Q: The target is a DUF6884 domain-containing protein from Enterobacterales.

Target sequence: MVNIHLITTCAKSKNGDVKDSIFPNDITDIRQAFSEWSLMVRHRYQQRKDITEAKNLYRGAHWKTALEISNHFPNVSLWAISAGLGLRHSSDPTMPYEASFSFMPHDSSDVWALHIREPILPGRICSLSELLGTHNADRFVLVASPLYLKAIEHDLLDGINKLSDPFTQVTIATTKAYAGNLLPYVKCANQSMMSELGANMTTLNIKHAKRILEGNFFESDPYIS

Starting minibinder: MEEIIELIRSMSKKEKLQVLDLVFNGDEEDIKQELKRLDGGKIKFTDEKLEMFLKEFYKDIEK

Predicted starting complex, target first:
Amino acid sequence: MVNIHLITTCAKSKNGDVKDSIFPNDITDIRQAFSEWSLMVRHRYQQRKDITEAKNLYRGAHWKTALEISNHFPNVSLWAISAGLGLRHSSDPTMPYEASFSFMPHDSSDVWALHIREPILPGRICSLSELLGTHNADRFVLVASPLYLKAIEHDLLDGINKLSDPFTQVTIATTKAYAGNLLPYVKCANQSMMSELGANMTTLNIKHAKRILEGNFFESDPYIS
Amino acid sequence: MEEIIELIRSMSKKEKLQVLDLVFNGDEEDIKQELKRLDGGKIKFTDEKLEMFLKEFYKDIEK
């Protein structure tokens, strides 16, 4: 049975109070902002009051669906792309926080690079390059907004370069709004798929990713243009 | 319906990407709250109205 990594954005809604862990979006110097953010997160982590696994932190229909997929299929591992905490395996430690690439004044790629170099919390694997390199026989299904794909683009491409058959091993479910170097791996859902996927507009992308993931169990003869 | 189309046409590229980001990482209430901010509260976003908005929004993105 092939191992599959489902890698998706986390959720804005979280279980717990985020009051003391809000990313300082008013600080325009990225190194100062990240340093202050790291101190906030580490301080809260050291208090040990509300530390939880990532699978128990995030709320919302998208994340709930991703978690249900990983729970249903024993060969599926779930990972979160977090603007605040970096790459999180679903069992990695987290705490309630508020951080989003869309509200930061910084280039999201630069923020992600800092998470790779200076991981704030312990985690199984803290970069996509390492994840793909360590698990180079596995398959990877990513579900992320164009903004989050832009953030991780370089990290993911570096990981892809470590794979022997990346066009078979990597599939990215996103929208046509994405324009970047990951396009060769992208598959887009459209509204005509909603009925067959059992989706509405807020679950369309994750349900599309589920179908892609299920296709990886029994890869058939794909059309080659 | 005309209200929804006008809202979409008024949104900047950055605003569209932010709303699209919420489709992946927000609850329906998060999306409604952001749309309310962008629209100035002119449209009352029920669950049905949100679904209508998102269908038109995807058509705009796919152009």

A: All structures and mutation effects here are inferred from computational predictions, not measured.

Q: What does alanine in place of the binder's Asp30 do? The aspartate touches target Lys12 and hydrogen-bonds to Ser13.

A: Predicted binding hardly changes, so the starting design remains the running best. Alanine keeps the Lys12 contact but loses the Ser13 bond, which seems dispensable.

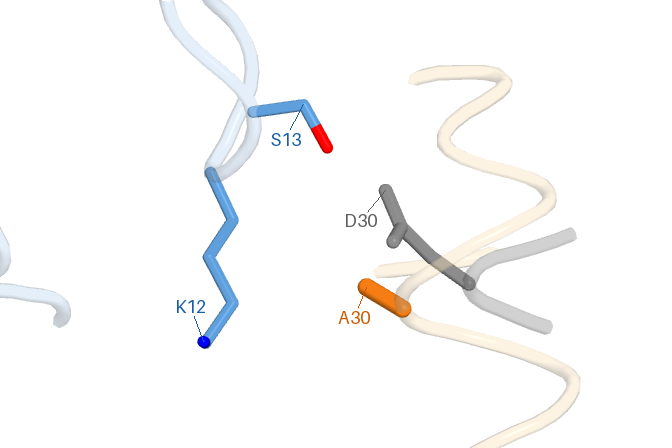
Alanine in place of Asp30 near target Lys12 and Ser13, with the old side chain gray, the new orange and target residues blue. Here and below, any dashes link polar atoms that lie close in one sampled model; a bond that most other predictions lack is treated as absent in the text.

Q: What about arginine in place of Lys55, which contacts target Gln191 and Met201, plus leucine in place of Glu62, which contacts target Lys176?

A: The pair is expected to hurt. Leucine still meets Lys176, while arginine keeps only a backbone bond to Gln191. Lost packing or lost negative charge could be responsible.

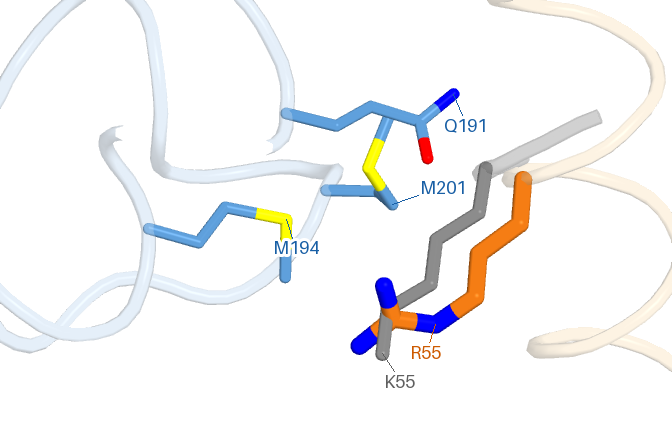
Arginine in place of Lys55, with target Gln191, Met194 and Met201.

Q: And proline in place of Leu20, which rests against target Pro146 and Thr175, with aspartate in place of Glu62, beside target Lys176?

A: The modelled interaction gets much weaker. Aspartate bonds to target Lys176 and Gln191, but proline only grazes the target. It may distort its helix, though the mutations are not separated.

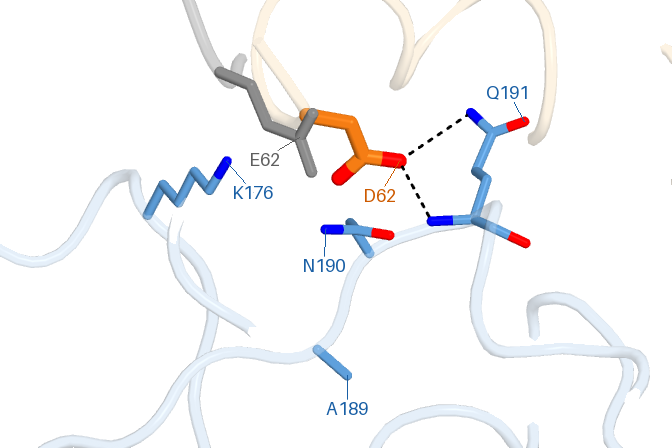
Aspartate in place of Glu62, with target Lys176 and Gln191.

Q: Binder Phe24 nestles among target Val143, Ala144, Ser145, Thr174, Thr175 and Asn205. What about threonine in its place, plus phenylalanine in place of Ile61, which touches target Ala177?

A: This is a predicted loss. The Ala177 contact survives, but threonine packs against only Ala144 and Ser145, probably underfilling the ring's site. Either mutation could contribute.

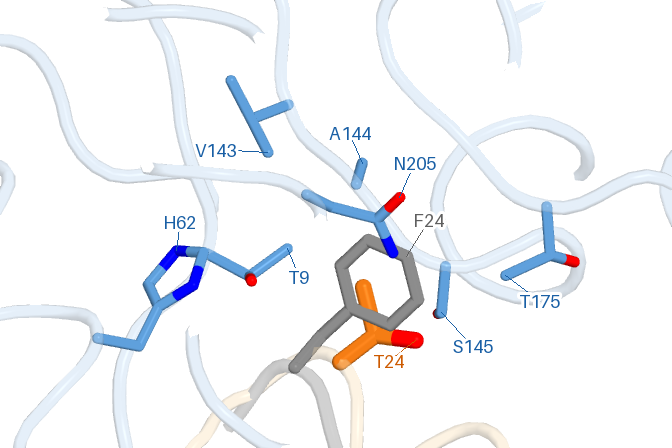
Threonine in place of Phe24, with target His62, Ala144, Ser145 and Thr175.

Q: How does aspartate in place of Glu28 fare? The glutamate just brushes target Asn200 and Thr202.

A: The mutant is about level by the score. Aspartate gains a hydrogen bond to Thr202, perhaps worth little more than bonding to water.

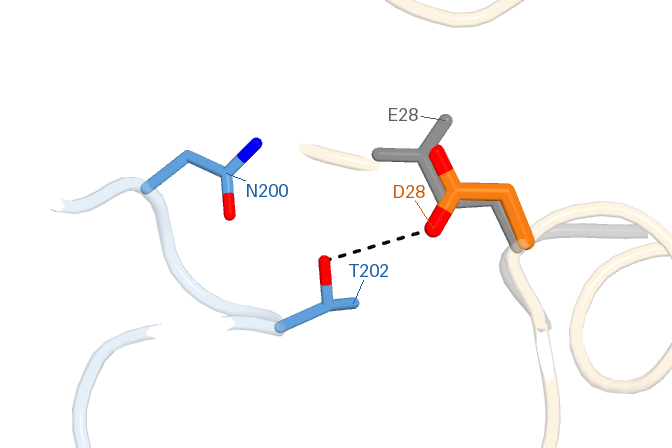
Aspartate in place of Glu28, with target Asn200 and Thr202.

Q: And tyrosine in place of Asp21, which hydrogen-bonds to target Ser145 and lies against Tyr148?

A: It is predicted to weaken binding. Tyrosine keeps the Tyr148 contact and bonds to target Cys10's backbone, but loses Ser145, suggesting that a small hydrogen-bond acceptor fits better.

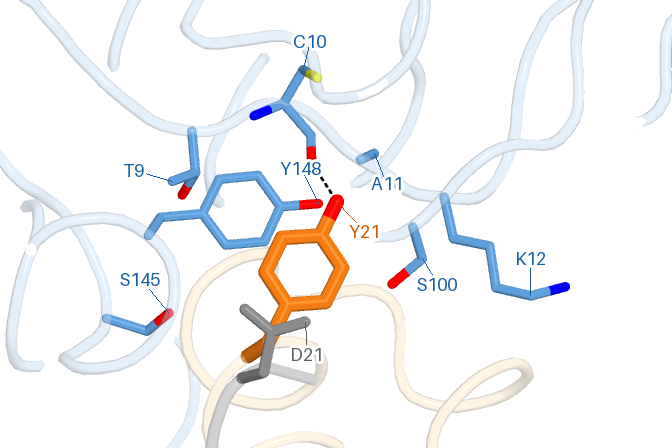
Tyrosine in place of Asp21, with target Cys10, Ser145 and Tyr148.

Q: What about glycine in place of Leu22, which scarcely reaches target Lys12?

A: The modelled interaction stays about the same. Glycine makes no lasting contact, but there was apparently little to lose.

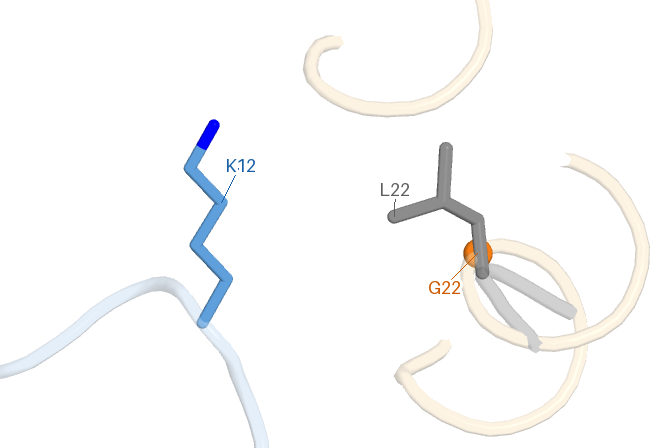
Glycine in place of Leu22, with target Lys12.

Q: And aspartate in place of Glu51, which touches target Met201 and bonds to its backbone?

A: No real change is predicted. The shorter side chain loses Met201, and binder Lys55 loses its packing too, so these contacts seem optional.

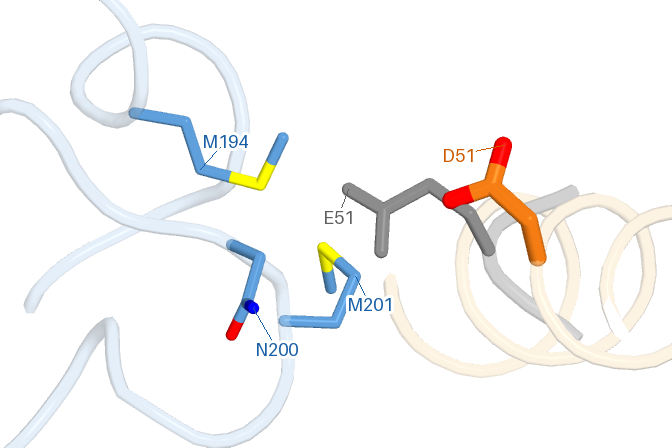
Aspartate in place of Glu51, with target Met194, Asn200 and Met201.

Q: What happens with threonine in place of Asn25, whose backbone bonds to that of target Lys12?

A: It is predicted to strengthen binding, and this mutant becomes the running best. Threonine sits against target Ala11, and its backbone now pairs with target His62. The branched side chain may seat this stretch more snugly.

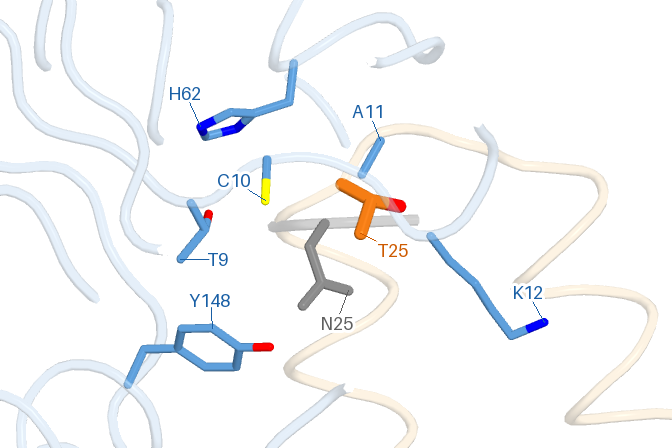
Threonine in place of Asn25, with target Ala11, Lys12 and His62.

Q: With Thr25 carried forward, what about valine in place of Phe24, whose ring now contacts target Ala144, Ser145, Thr175 and Asn205?

A: The predicted loss is large. Valine keeps a backbone bond to target His62 but packs against Ser145 alone. As a single mutation, it points to the importance of the ring's bulk.

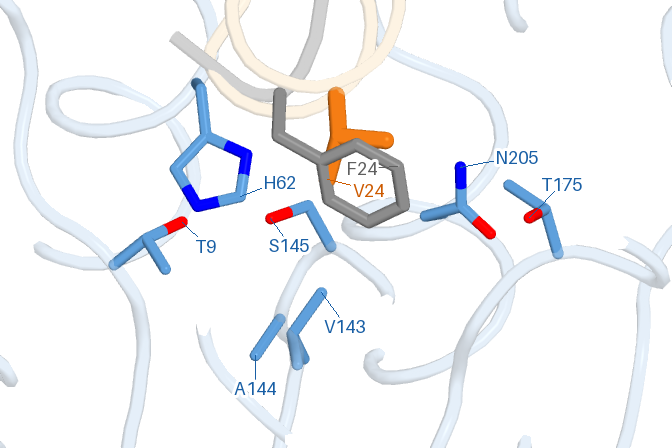
Valine in place of Phe24, with target His62, Ser145, Thr175 and Asn205.

Q: And leucine in place of that same Phe24, with glutamate in place of Asp30, which contacts target Lys12 and Ser13?

A: This mutant is inferior by the score. Glutamate forms a salt bridge with Lys12, but leucine misses target Ala144 and Asn205. The absent ring is the likelier cause.

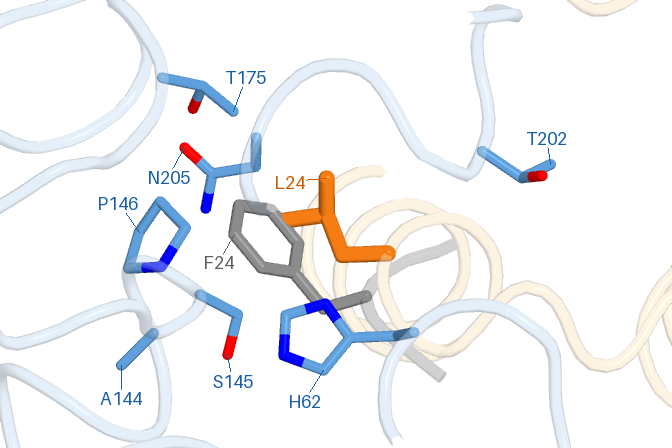
Leucine in place of Phe24, with target Ala144, Ser145, Thr175 and Asn205.

Q: Suppose glutamate in place of Asp30 comes instead with threonine in place of Val23, which skims target Met201 and Thr202?

A: The pair is expected to help, and both join the running best. Threonine still makes only glancing contact, while glutamate keeps the bond to target Ser13 and adds the Lys12 salt bridge. Its longer reach may explain the gain, though neither mutation appears alone.

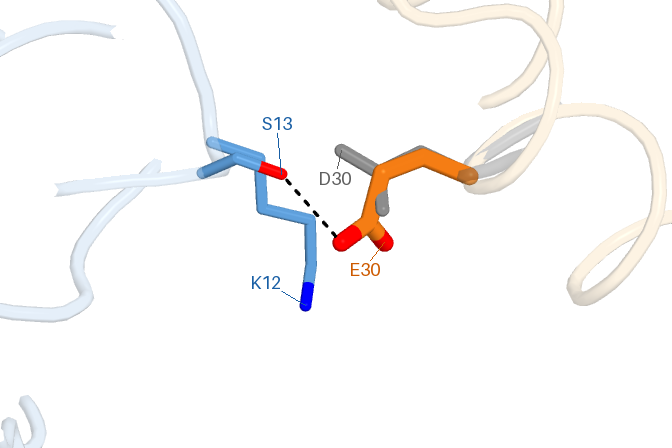
Glutamate in place of Asp30, with target Lys12 and Ser13.

Q: What about proline in place of Leu54 and alanine in place of Lys55? Both old residues touch target Met201, and the lysine also meets Gln191.

A: Predicted binding is far weaker. Neither new residue holds a contact, and proline probably disrupts the helix, although alanine may share the blame.

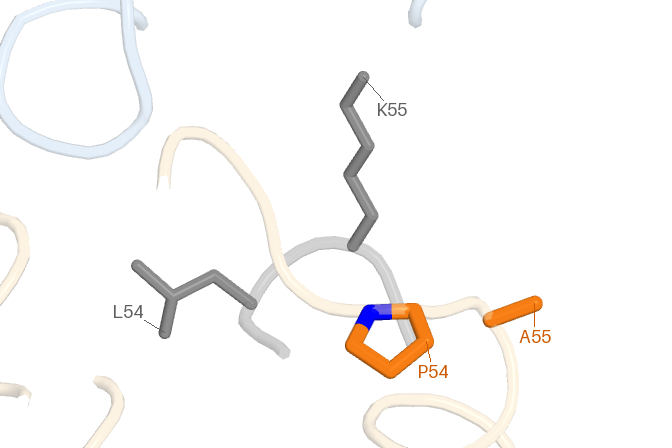
Alanine in place of Lys55 and proline in place of Leu54, with the old binder laid onto the new pose.

Q: And alanine in place of Thr25, which contacts target Ala11 and His62, plus phenylalanine in place of Glu34, which hardly reaches target Phe103?

A: They are expected to make little difference. Alanine keeps Ala11 but loses the His62 backbone bond, while phenylalanine settles against Phe103. The effects may cancel.

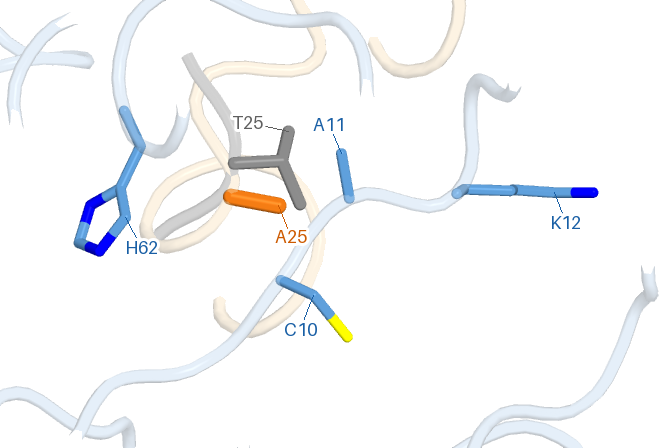
Alanine in place of Thr25, with target Ala11 and His62.

Q: What of proline in place of Thr23, lightly touching target Met201 and Thr202, with arginine in place of Asp27, a loop residue bonded to target Ser13?

A: The modelled interaction becomes much weaker. Arginine loses that bond and lies near target Arg59, while proline remains peripheral. Charge repulsion, helix strain beside binder Phe24, or both could explain it.

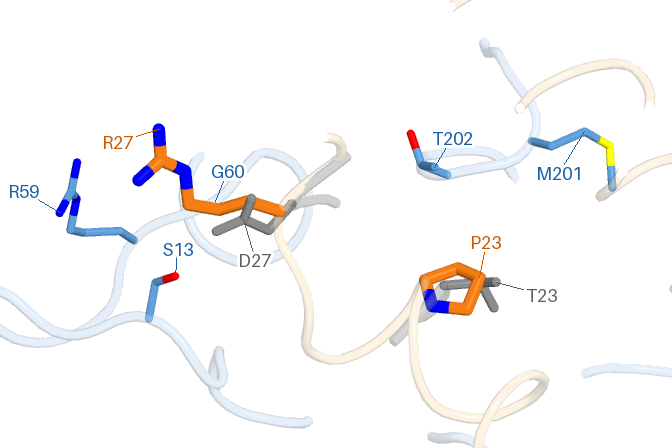
Arginine in place of Asp27 and proline in place of Thr23, with target Ser13, Arg59, Met201 and Thr202.

Q: How about asparagine in place of Gln18, which leans on target Ser102 and Phe103 and bonds to Ser102's backbone?

A: It is expected to hurt. Asparagine still touches Ser102 but loses the bond and Phe103, probably because it is one carbon shorter.

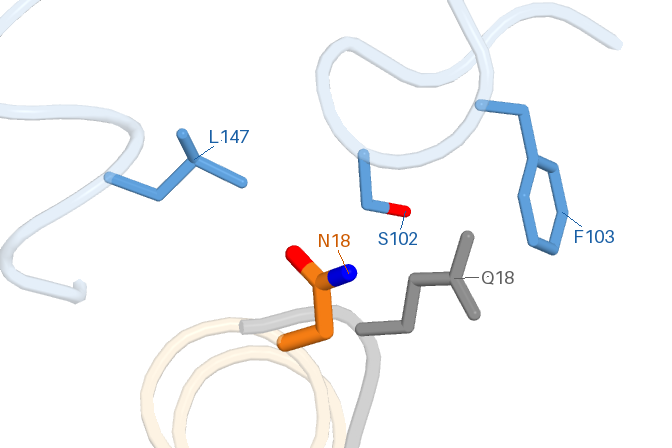
Asparagine in place of Gln18, with target Ser102 and Phe103.

Q: And threonine in place of Asp27, bonded to target Ser13, with methionine in place of Lys55, against target Gln191 and Met201?

A: The score is about even, so neither is kept. Threonine loses the Ser13 bond, while methionine keeps lysine's contacts and adds target Met194, possibly compensating.

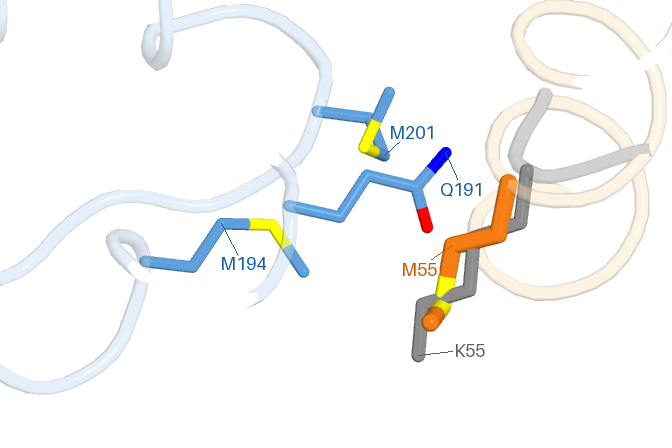
Methionine in place of Lys55, with target Gln191, Met194 and Met201.

Q: Which design is best overall?

A: The mutant carrying Thr23, Thr25 and Glu30, which is far superior to the start by the score and has a confidently predicted interface.

Its sequence: MEEIIELIRSMSKKEKLQVLDLTFTGDEEEIKQELKRLDGGKIKFTDEKLEMFLKEFYKDIEK

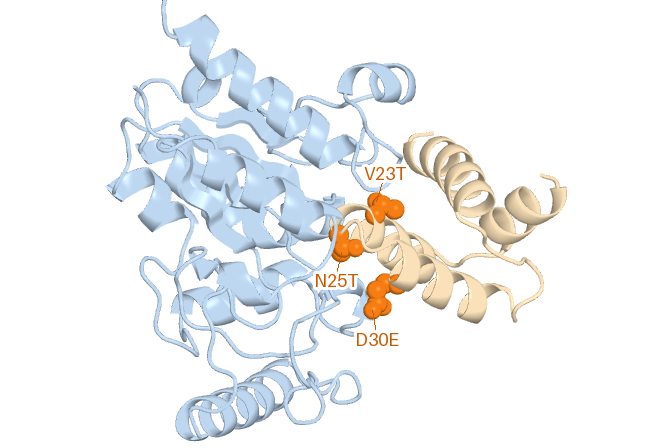
The whole final complex, with the target pale blue, the binder pale orange and side chains that differ from the start as orange spheres.

Q: What does this target want from a binder?

A: The predictions favor an interface centered on the binder's second helix. Phe24 lays a large aromatic ring against target residues 143 to 145, Thr175 and Asn205, and every mutant with something smaller there fares worse. Binder Gln18 supplies an amide long enough to reach target Ser102's backbone, Asp21 a compact acceptor for target Ser145, and Thr25 a small side chain against target Ala11.

Nearby, binder Glu30 pairs with target Lys12, though its predicted benefit is seen only alongside Thr23. On the fourth helix, Leu54 and Tyr58 offer nonpolar surface to target Met201, and position 55 appears to accept lysine or methionine. Binder positions 22, 28 and 51 tolerate the mutations tried.

The predictions argue against shrinking Phe24, shortening Gln18 or putting a bulky ring at 21. On the less certain evidence of paired mutations, they also disfavor prolines in the contacting helices and a positive charge near target Arg59.